The starting design was an antibody Fv that sat across a helix and the neighbouring strands and loops of its target, an FeS cluster biogenesis domain-containing protein from Carnobacteriaceae. Nothing was measured experimentally: all structures and binding effects were predicted by computation. Residues are numbered sequentially along each chain, not by an antibody scheme.

Target sequence: MFLTLTDTAIERLKKIQEQHSGQIALYYNRITGGYACGIVGTFSLKLLTSPSEELNDTIDSTIGKIAVQKERLNDLSENVVLDYKKSKNSLILRSDAGLINDDVTVLDNDNNKLF

Starting design: VH: QVQLVQSGAEVKKPGASVKVSCKAFGYNFTDYTIHWVRQAPGQGLEWVGWILLRRGRTNYAQKFQGRVTMTRDTSISTAYMELSRLRSDDTAVYYCARSDLLLWAFDIWGQGTMVTVSS VL: DIQMTQSPSSVSASVGDRVTIACRASESIFFYLNWYQQRPGKAPQLLIYAADDLASGVPSRFSGSGSGTDFTLTINSLQPEDFATYYCQQYLGEDHTFGGGTKLEIK

This is the structural model for those sequences.
């Protein structure tokens, strides 16, 4: 498992970290459904500022070691790419198997949206 | 060629302030963070705080809150640390060090500035 | 605040020996730990980052291991230039605290 960050993604993440503290992790964020019940989730980035029991494994990446959820490694292929699309101001996560998320959010340690 | 050069040694009396400078050479100053770390004679390293150089945002160790101010002048690639209300136990070598915004490891250190606080 | 405890505070060893230095965090810092080497009279230098990644130019006789609360720096074939004090440092928390240091003396 390897996460490639493109140069534009790296540049965008550095700008985010100029305003928000924390260590970058790849985080499966569960979004509780509304009236119809159901838990829907997708991959986000998280800026860690304190311990997280959920983030309990690592992968290698263009920027070195990144924390991940061990239980979610099977949701990712061998090669994963994080890119930044300037025209949409969006972080995009894709794999060998196709698009994972075309609007990757960045969360703080308490899951508040930072980007 | 990449280096951090600090200002010279200082001797101060208790109650005074000191301002140490740290000038960067050979790299893009605002792409990094500057940390300040001190070392009392015969003692270990103590983290004082950091400054993000593009926007000047700071974070100080709790021990130094209210006594330390970190600033920078990006036009001359220089970071500053000012410590006020000096006490004899502030006597130390003060280092600046840079870190990458993504990796947070101190890969380049200044030579250190000895600050002596004596009555 | 995350507190870092190093042991031993000092160690004497001979050239060629294998030396291990321990670092313990007061709460899990996962892998967010760096190691620094400080030779007498010199500024510290980065040795290892992210628990086990060697910094550029660092000899392969140095290695780091551990995650969570317990970390180890190992020097596999001690050289005369390895006489120094070694510090661990955590960078997960808001304060980036150092351990107390381990002084390595070479006979």
């Amino acid at each position: 498992m390897f996460l490639t960050l493109t140069d534009t993604a790296i540049e965008r993440l550095k700008k985010i970290q100029e305003q928000h503290s924390g260590q970058i992790a790849l985080y499966y964020n569960r979004i509780t459904g509304g009236y119809a019940c159901g838990i829907v989730g997708t991959f986000s980035l998280k800026l860690l500022t304190s311990p997280s029991e959920e983030l309990n494994d690592t992968i290698d990446s263009t920027i070195g070691k990144i924390a991940v959820q061990k239980e979610r490694l099977n949701d990712l292929s061998e090669n994963v790419v994080l890119d930044y699309k300037k025209s949409k101001n969006s972080l995009i996560l894709r794999s060998d198997a196709g698009l994972i998320n075309d609007d990757v959010t960045v969360l703080d340690n308490d899951n508040n949206k930072l980007f | 060629q990449v280096q951090l050069v600090q200002s010279g040694a200082e001797v101060k009396k208790p109650g005074a302030s000191v301002k140490v400078s740290c000038k960067a050479f050979g790299y893009n100053f605002t792409d990094y963070t500057i940390h300040w770390v001190r070392q009392a004679p015969g003692q270990g390293l103590e983290w004082v705080g950091w400054i993000l150089l593009r926007r000047g945002r700071t974070n100080y160790a709790q021990k130094f809150q209210g006594r330390v101010t970190m600033t920078r002048d990006t036009s001359i690639s220089t970071a500053y640390m000012e410590l006020s209300r000096l006490r004899s136990d502030d006597t130390a070598v003060y280092y600046c060090a840079r870190s990458d915004l993504l990796l947070w490891a101190f890969d380049i250190w200044g030579q250190g500035t000895m600050v002596t606080v004596s009555s | 605040d995350i507190q870092m405890t190093q042991s031993p505070s000092s160690v004497s060893a001979s050239v060629g020996d294998r030396v291990t230095i321990a670092c313990r965090a007061s709460e899990s810092i996962f892998f967010y730990l760096n190691w620094y080497q400080q030779r007498p009279g010199k500024a510290p230098q980065l040795l290892i980052y992210a628990a086990d990644d060697l910094a550029s130019g660092v000899p392969s006789r140095f290695s780091g291991s551990g995650s969570g609360t317990d970390f180890t720096l190992t020097i596999n074939s001690l050289q005369p230039e390895d006489f120094a004090t070694y510090y661990c440092q955590q960078y997960l928390g808001e304060d980036h605290t150092f351990g107390g240091g381990t002084k390595l003396e070479i006979k």

The heavy chain covered the helix. Heavy-chain L101 and L102 lay against target K14, with L102 also reaching target I10 and I63. Heavy-chain D100 and R54 formed salt bridges with target K14 and E18, respectively. Target Q23 lay between the chains, meeting heavy-chain W104 and light-chain Y32 and Y91. Light-chain F30 and F31 rested on the strands around target T58 and A67, light-chain D52 paired with target K65, and light-chain L92 lay along target L48 to P51.

In the first trial, light-chain F31W/Y91N/E94L made the design far less likely to bind, by the model. F31 had covered target T58, K65, I66 and A67, Y91 had held target Q23 through packing and a backbone hydrogen bond, and E94 had been peripheral. The variant could not be placed reliably, and the loss could not be assigned to any one mutation.

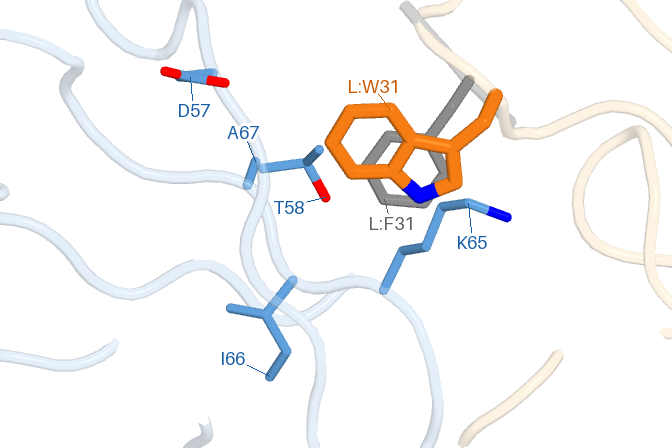
Light-chain F31W, with the old side chain in gray, the new one in orange and target residues, including T58, K65 and A67, in blue. Dashes in these pictures mark polar contacts in a single prediction; some don't hold up in repeat predictions, and the text doesn't count them.

Heavy-chain L52R/L103F with light-chain L92K also greatly underperformed the starting design in silico. Heavy-chain L52 had rested on target E18 and light-chain L92 on target L48 to P51, whereas heavy-chain L103 had only grazed target I63. Exchanging two packing leucines for charged residues may have been costly, but there was no dependable pose to confirm this.

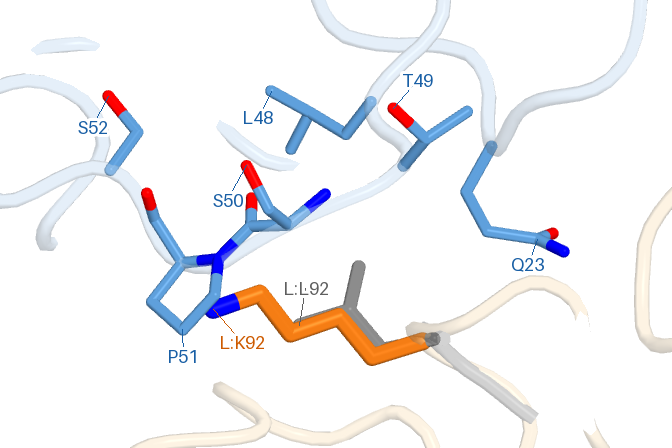
Light-chain L92K, overlaid on the earlier pose beside target L48, T49, S50 and P51.

With light-chain F30Y alone, predicted affinity decreased sharply. The phenylalanine had fitted against target L55, N56, D57, T58 and A67, and the tyrosine variant had no convincing bound arrangement. Since tyrosine adds only a hydroxyl, the site probably lacked either room or a hydrogen-bond partner at the tip of the ring.

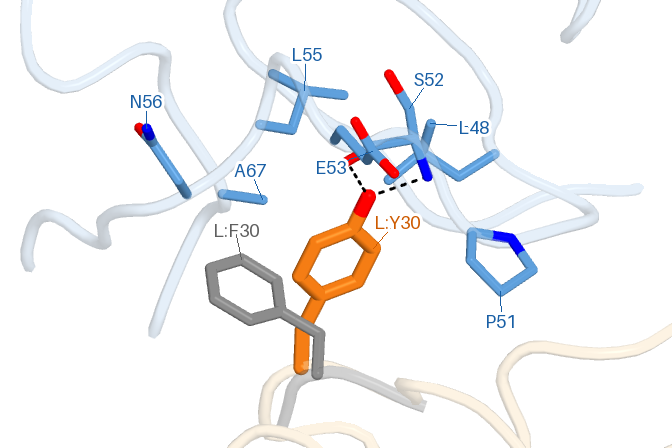
Light-chain F30Y among target L48, P51, L55, N56 and A67.

Heavy-chain W104T gave a better predicted binder and became the current lead. Tryptophan had simply pressed against target Q23, whereas threonine formed a hydrogen bond with it, suggesting that a small polar partner suited this glutamine better than a bulky ring. Elsewhere, light-chain E94 settled against target S21, and heavy-chain R55 lost its contact with target Q19.

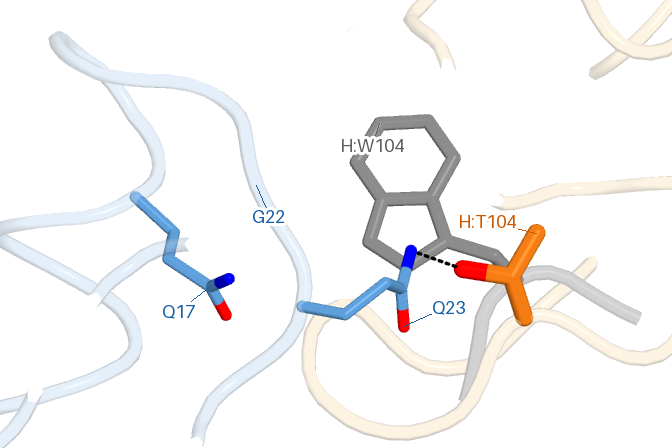
Heavy-chain W104T with target Q17, G22 and Q23.

On this background, the modelled interface deteriorated with light-chain L92Q. Glutamine hydrogen-bonded to the backbone of target S50 and stayed against P51, but gave up the leucine's packing on target L48 and T49. Light-chain Y32 also parted from target L48. The new bond apparently did not repay the lost nonpolar contact.

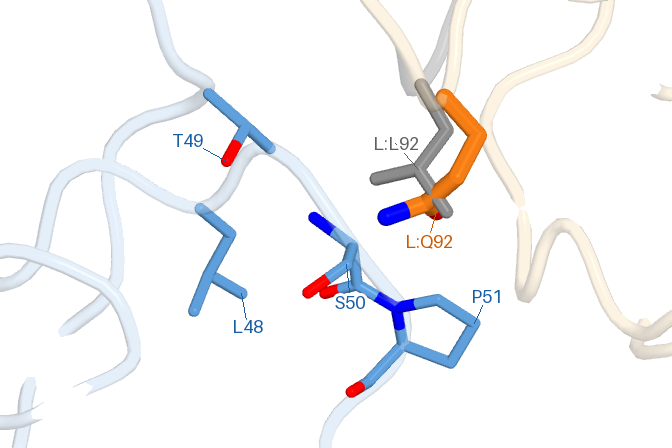
Light-chain L92Q along target L48 to P51.

Light-chain F31E was a much poorer predicted binder than the current lead. The ring had lain across target T58, K65 and A67, and no reliable pose emerged without it. Although glutamate could in principle pair with the lysine, this patch seemed to favor a nonpolar face over its methyl and methylene groups.

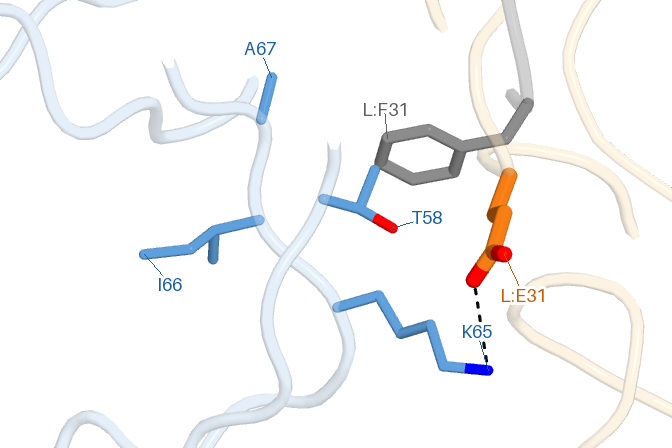
Light-chain F31E facing target T58, K65, I66 and A67.

The next trial combined heavy-chain L102E/T104D with light-chain F30S, and predicted affinity fell steeply. The mutations put a charge where L102 had met target I10, L13, K14 and I63, replaced the threonine bonded to target Q23, and removed the F30 ring from the strands. Any of these could have contributed, and the variant's own contacts remained uncertain.

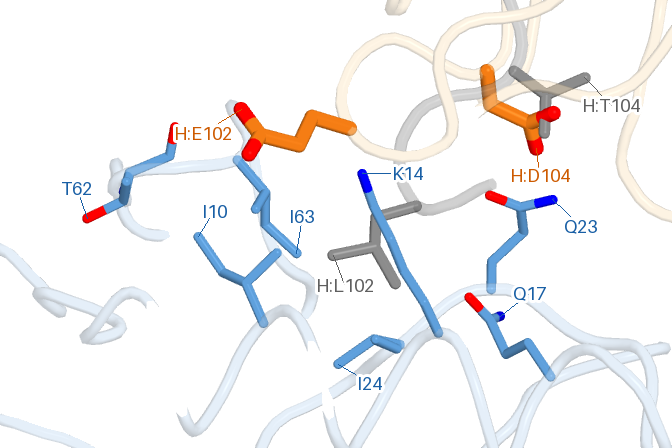
Heavy-chain L102E/T104D, superimposed on the earlier pose near target I10, K14, Q23 and I63.

Light-chain D53S outperformed the current lead in silico and was carried forward with heavy-chain W104T. The aspartate had only brushed target K65, and the serine made no lasting contact with the target, so the contacts did not explain the gain.

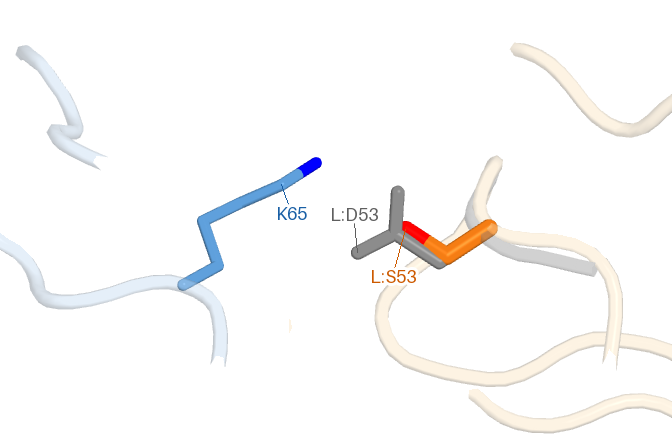
Light-chain D53S near target K65.

Light-chain E94K left the design less likely to bind, by the model. Glutamate had rested on target S21, while lysine found no stable partner, and heavy-chain R57 lost its packing on target Q19. These uncompensated losses may together have accounted for the decline.

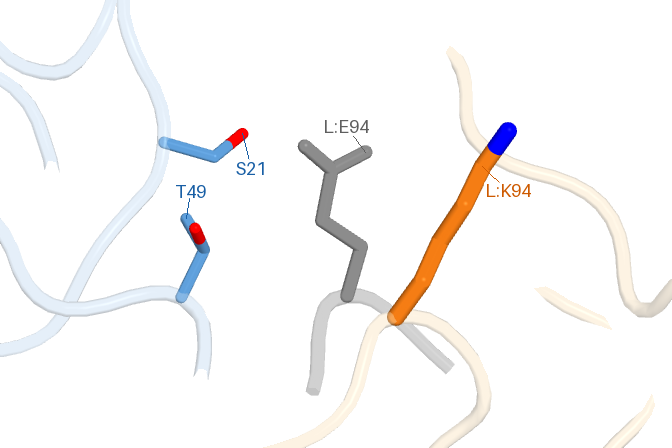
Light-chain E94K with target S21 and T49.

Heavy-chain L102P with light-chain F30L/F31I underperformed in silico. Proline only skimmed target Q17 and Q23, abandoning the hydrophobic patch that leucine had filled. The smaller light-chain residues kept most of their contacts, although L30 no longer reached target L55, nor I31 target A67. Heavy-chain D100 lost its salt bridge, and heavy-chain R57 traded hydrogen bonds with target E18 and S21 for one to the Q19 backbone. Thinner packing was a plausible cause, though the mutations could not be separated.

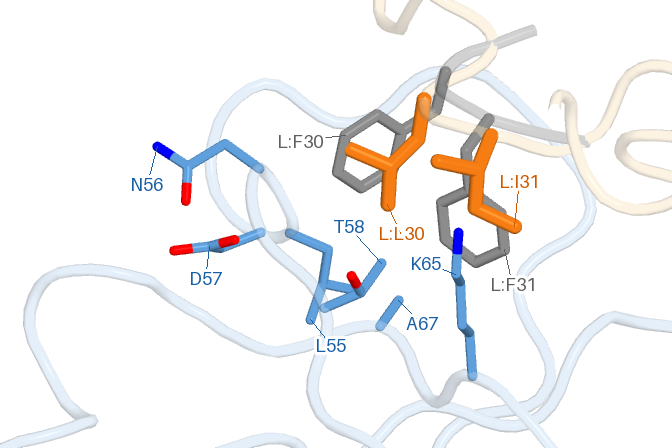
Light-chain F30L/F31I against target L55 to T58, K65 and A67.

Heavy-chain L101N/L102D with light-chain D52Y produced a far poorer predicted binder. Both leucines had packed on the target helix at K14, and D52 had paired with target K65. No trustworthy pose was obtained, but the combination presumably sacrificed both hydrophobic burial and a charge pair.

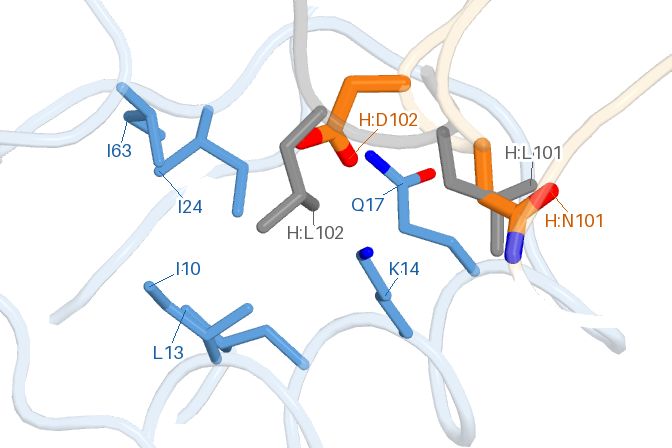
Heavy-chain L101N/L102D, placed on the earlier pose beside target I10, L13, K14 and I63.

Predicted affinity decreased with light-chain D52T alone. Threonine still reached target K65, but through a hydrogen bond instead of a salt bridge. With no other contact changes evident, the lysine appeared to prefer a negatively charged partner.

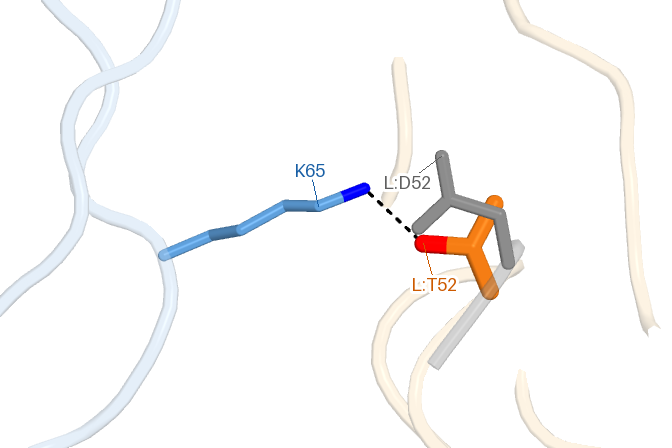
Light-chain D52T beside target K65.

Heavy-chain D100E with light-chain E27T/E94D left predicted affinity essentially unchanged, and the current lead was retained. Heavy-chain E100 did not keep the salt bridge to target K14, light-chain position 27 stayed at the fringe of target P51, and light-chain D94 left target S21 for a glancing contact with T49. Either the lost contacts mattered little here or the mutations offset one another.

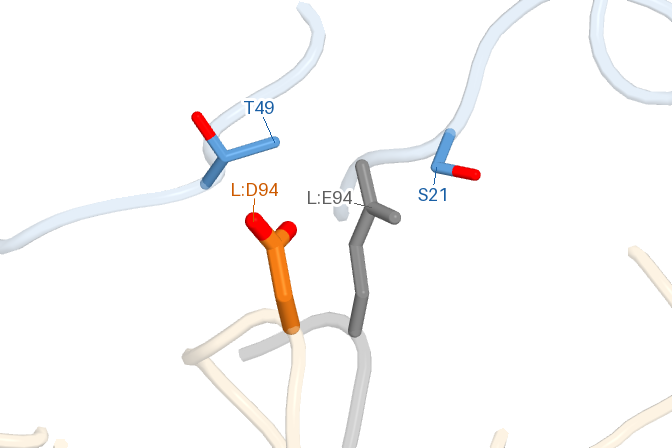
Light-chain E94D near target S21 and T49.

The modelled interface improved with heavy-chain W50K and light-chain G93T/E94L, and all three entered the current lead. Heavy-chain position 50 and light-chain position 93 remained marginal to target S21 and T49, respectively. Light-chain L94 packed on target T49, where glutamate had favored S21, while light-chain L92 relinquished T49. Leucine may have suited the threonine's methyl group, but its contribution was not isolated, and the same mutation had been part of the unfavorable first trial.

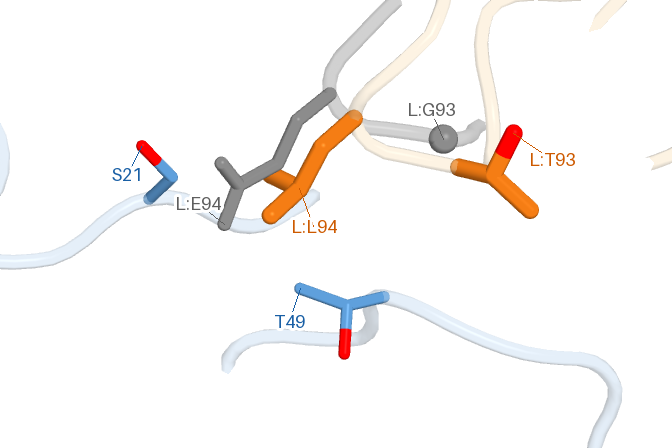
Light-chain G93T/E94L with target S21 and T49.

Heavy-chain L102D/L103F with light-chain F31S was far less likely to bind than this new lead, by the model. The variant had no well-defined pose. It introduced a carboxylate where L102 had met target I10, L13 and I63, enlarged the marginal L103, and stripped the F31 ring from the strands, plausibly weakening both patches at once.

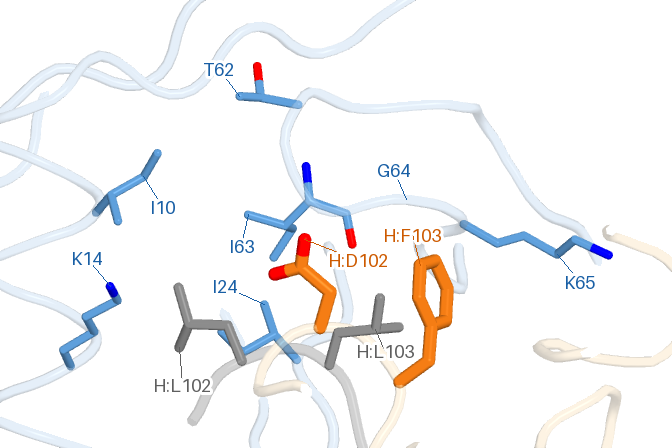
Heavy-chain L102D/L103F, overlaid on the earlier pose near target I10, K14 and I63.

Light-chain F31Q was a poorer predicted binder than the current lead. Glutamine kept contact with target T58 and K65 and added a hydrogen bond to T58, but did not reach A67. Neighbouring light-chain F30 shifted from target N56, D57 and T58 to S52, suggesting that the F31 ring had also helped to seat its neighbour.

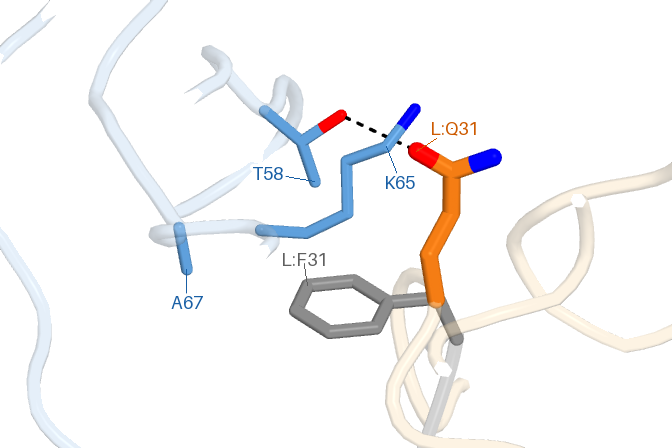
Light-chain F31Q with target T58, K65 and A67.

The best design overall carried heavy-chain W50K/W104T and light-chain D53S/G93T/E94L, and it far outperformed the starting design in silico.

Final design: VH: QVQLVQSGAEVKKPGASVKVSCKAFGYNFTDYTIHWVRQAPGQGLEWVGKILLRRGRTNYAQKFQGRVTMTRDTSISTAYMELSRLRSDDTAVYYCARSDLLLTAFDIWGQGTMVTVSS VL: DIQMTQSPSSVSASVGDRVTIACRASESIFFYLNWYQQRPGKAPQLLIYAADSLASGVPSRFSGSGSGTDFTLTINSLQPEDFATYYCQQYLTLDHTFGGGTKLEIK

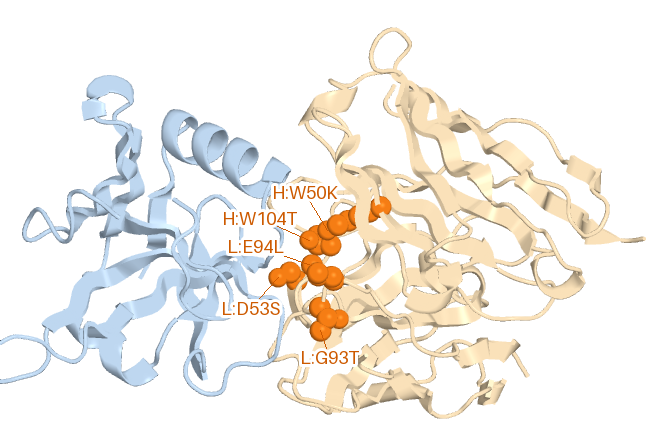
The whole final complex, with the target in pale blue, the binder in pale orange and side chains that differ from the start as orange spheres.

Taken together, the predictions favored a binder anchored by nonpolar side chains on two patches. On the strands around target T58 and A67, they favored phenylalanine at light-chain positions 30 and 31. Against target I10, L13 and I63, they favored leucine at heavy-chain position 102, although this residue was only ever changed alongside others. Around these anchors, the preferred residues were threonine at heavy-chain position 104 to hydrogen-bond with target Q23, aspartate at light-chain position 52 to pair with target K65, and leucine at light-chain position 92, and more tentatively 94, along target T49 to P51. The changes to avoid, by the model, were polar or charged groups at the anchors, even a single added hydroxyl, and hydrogen bonds gained at the expense of that salt bridge or of the light chain's nonpolar packing.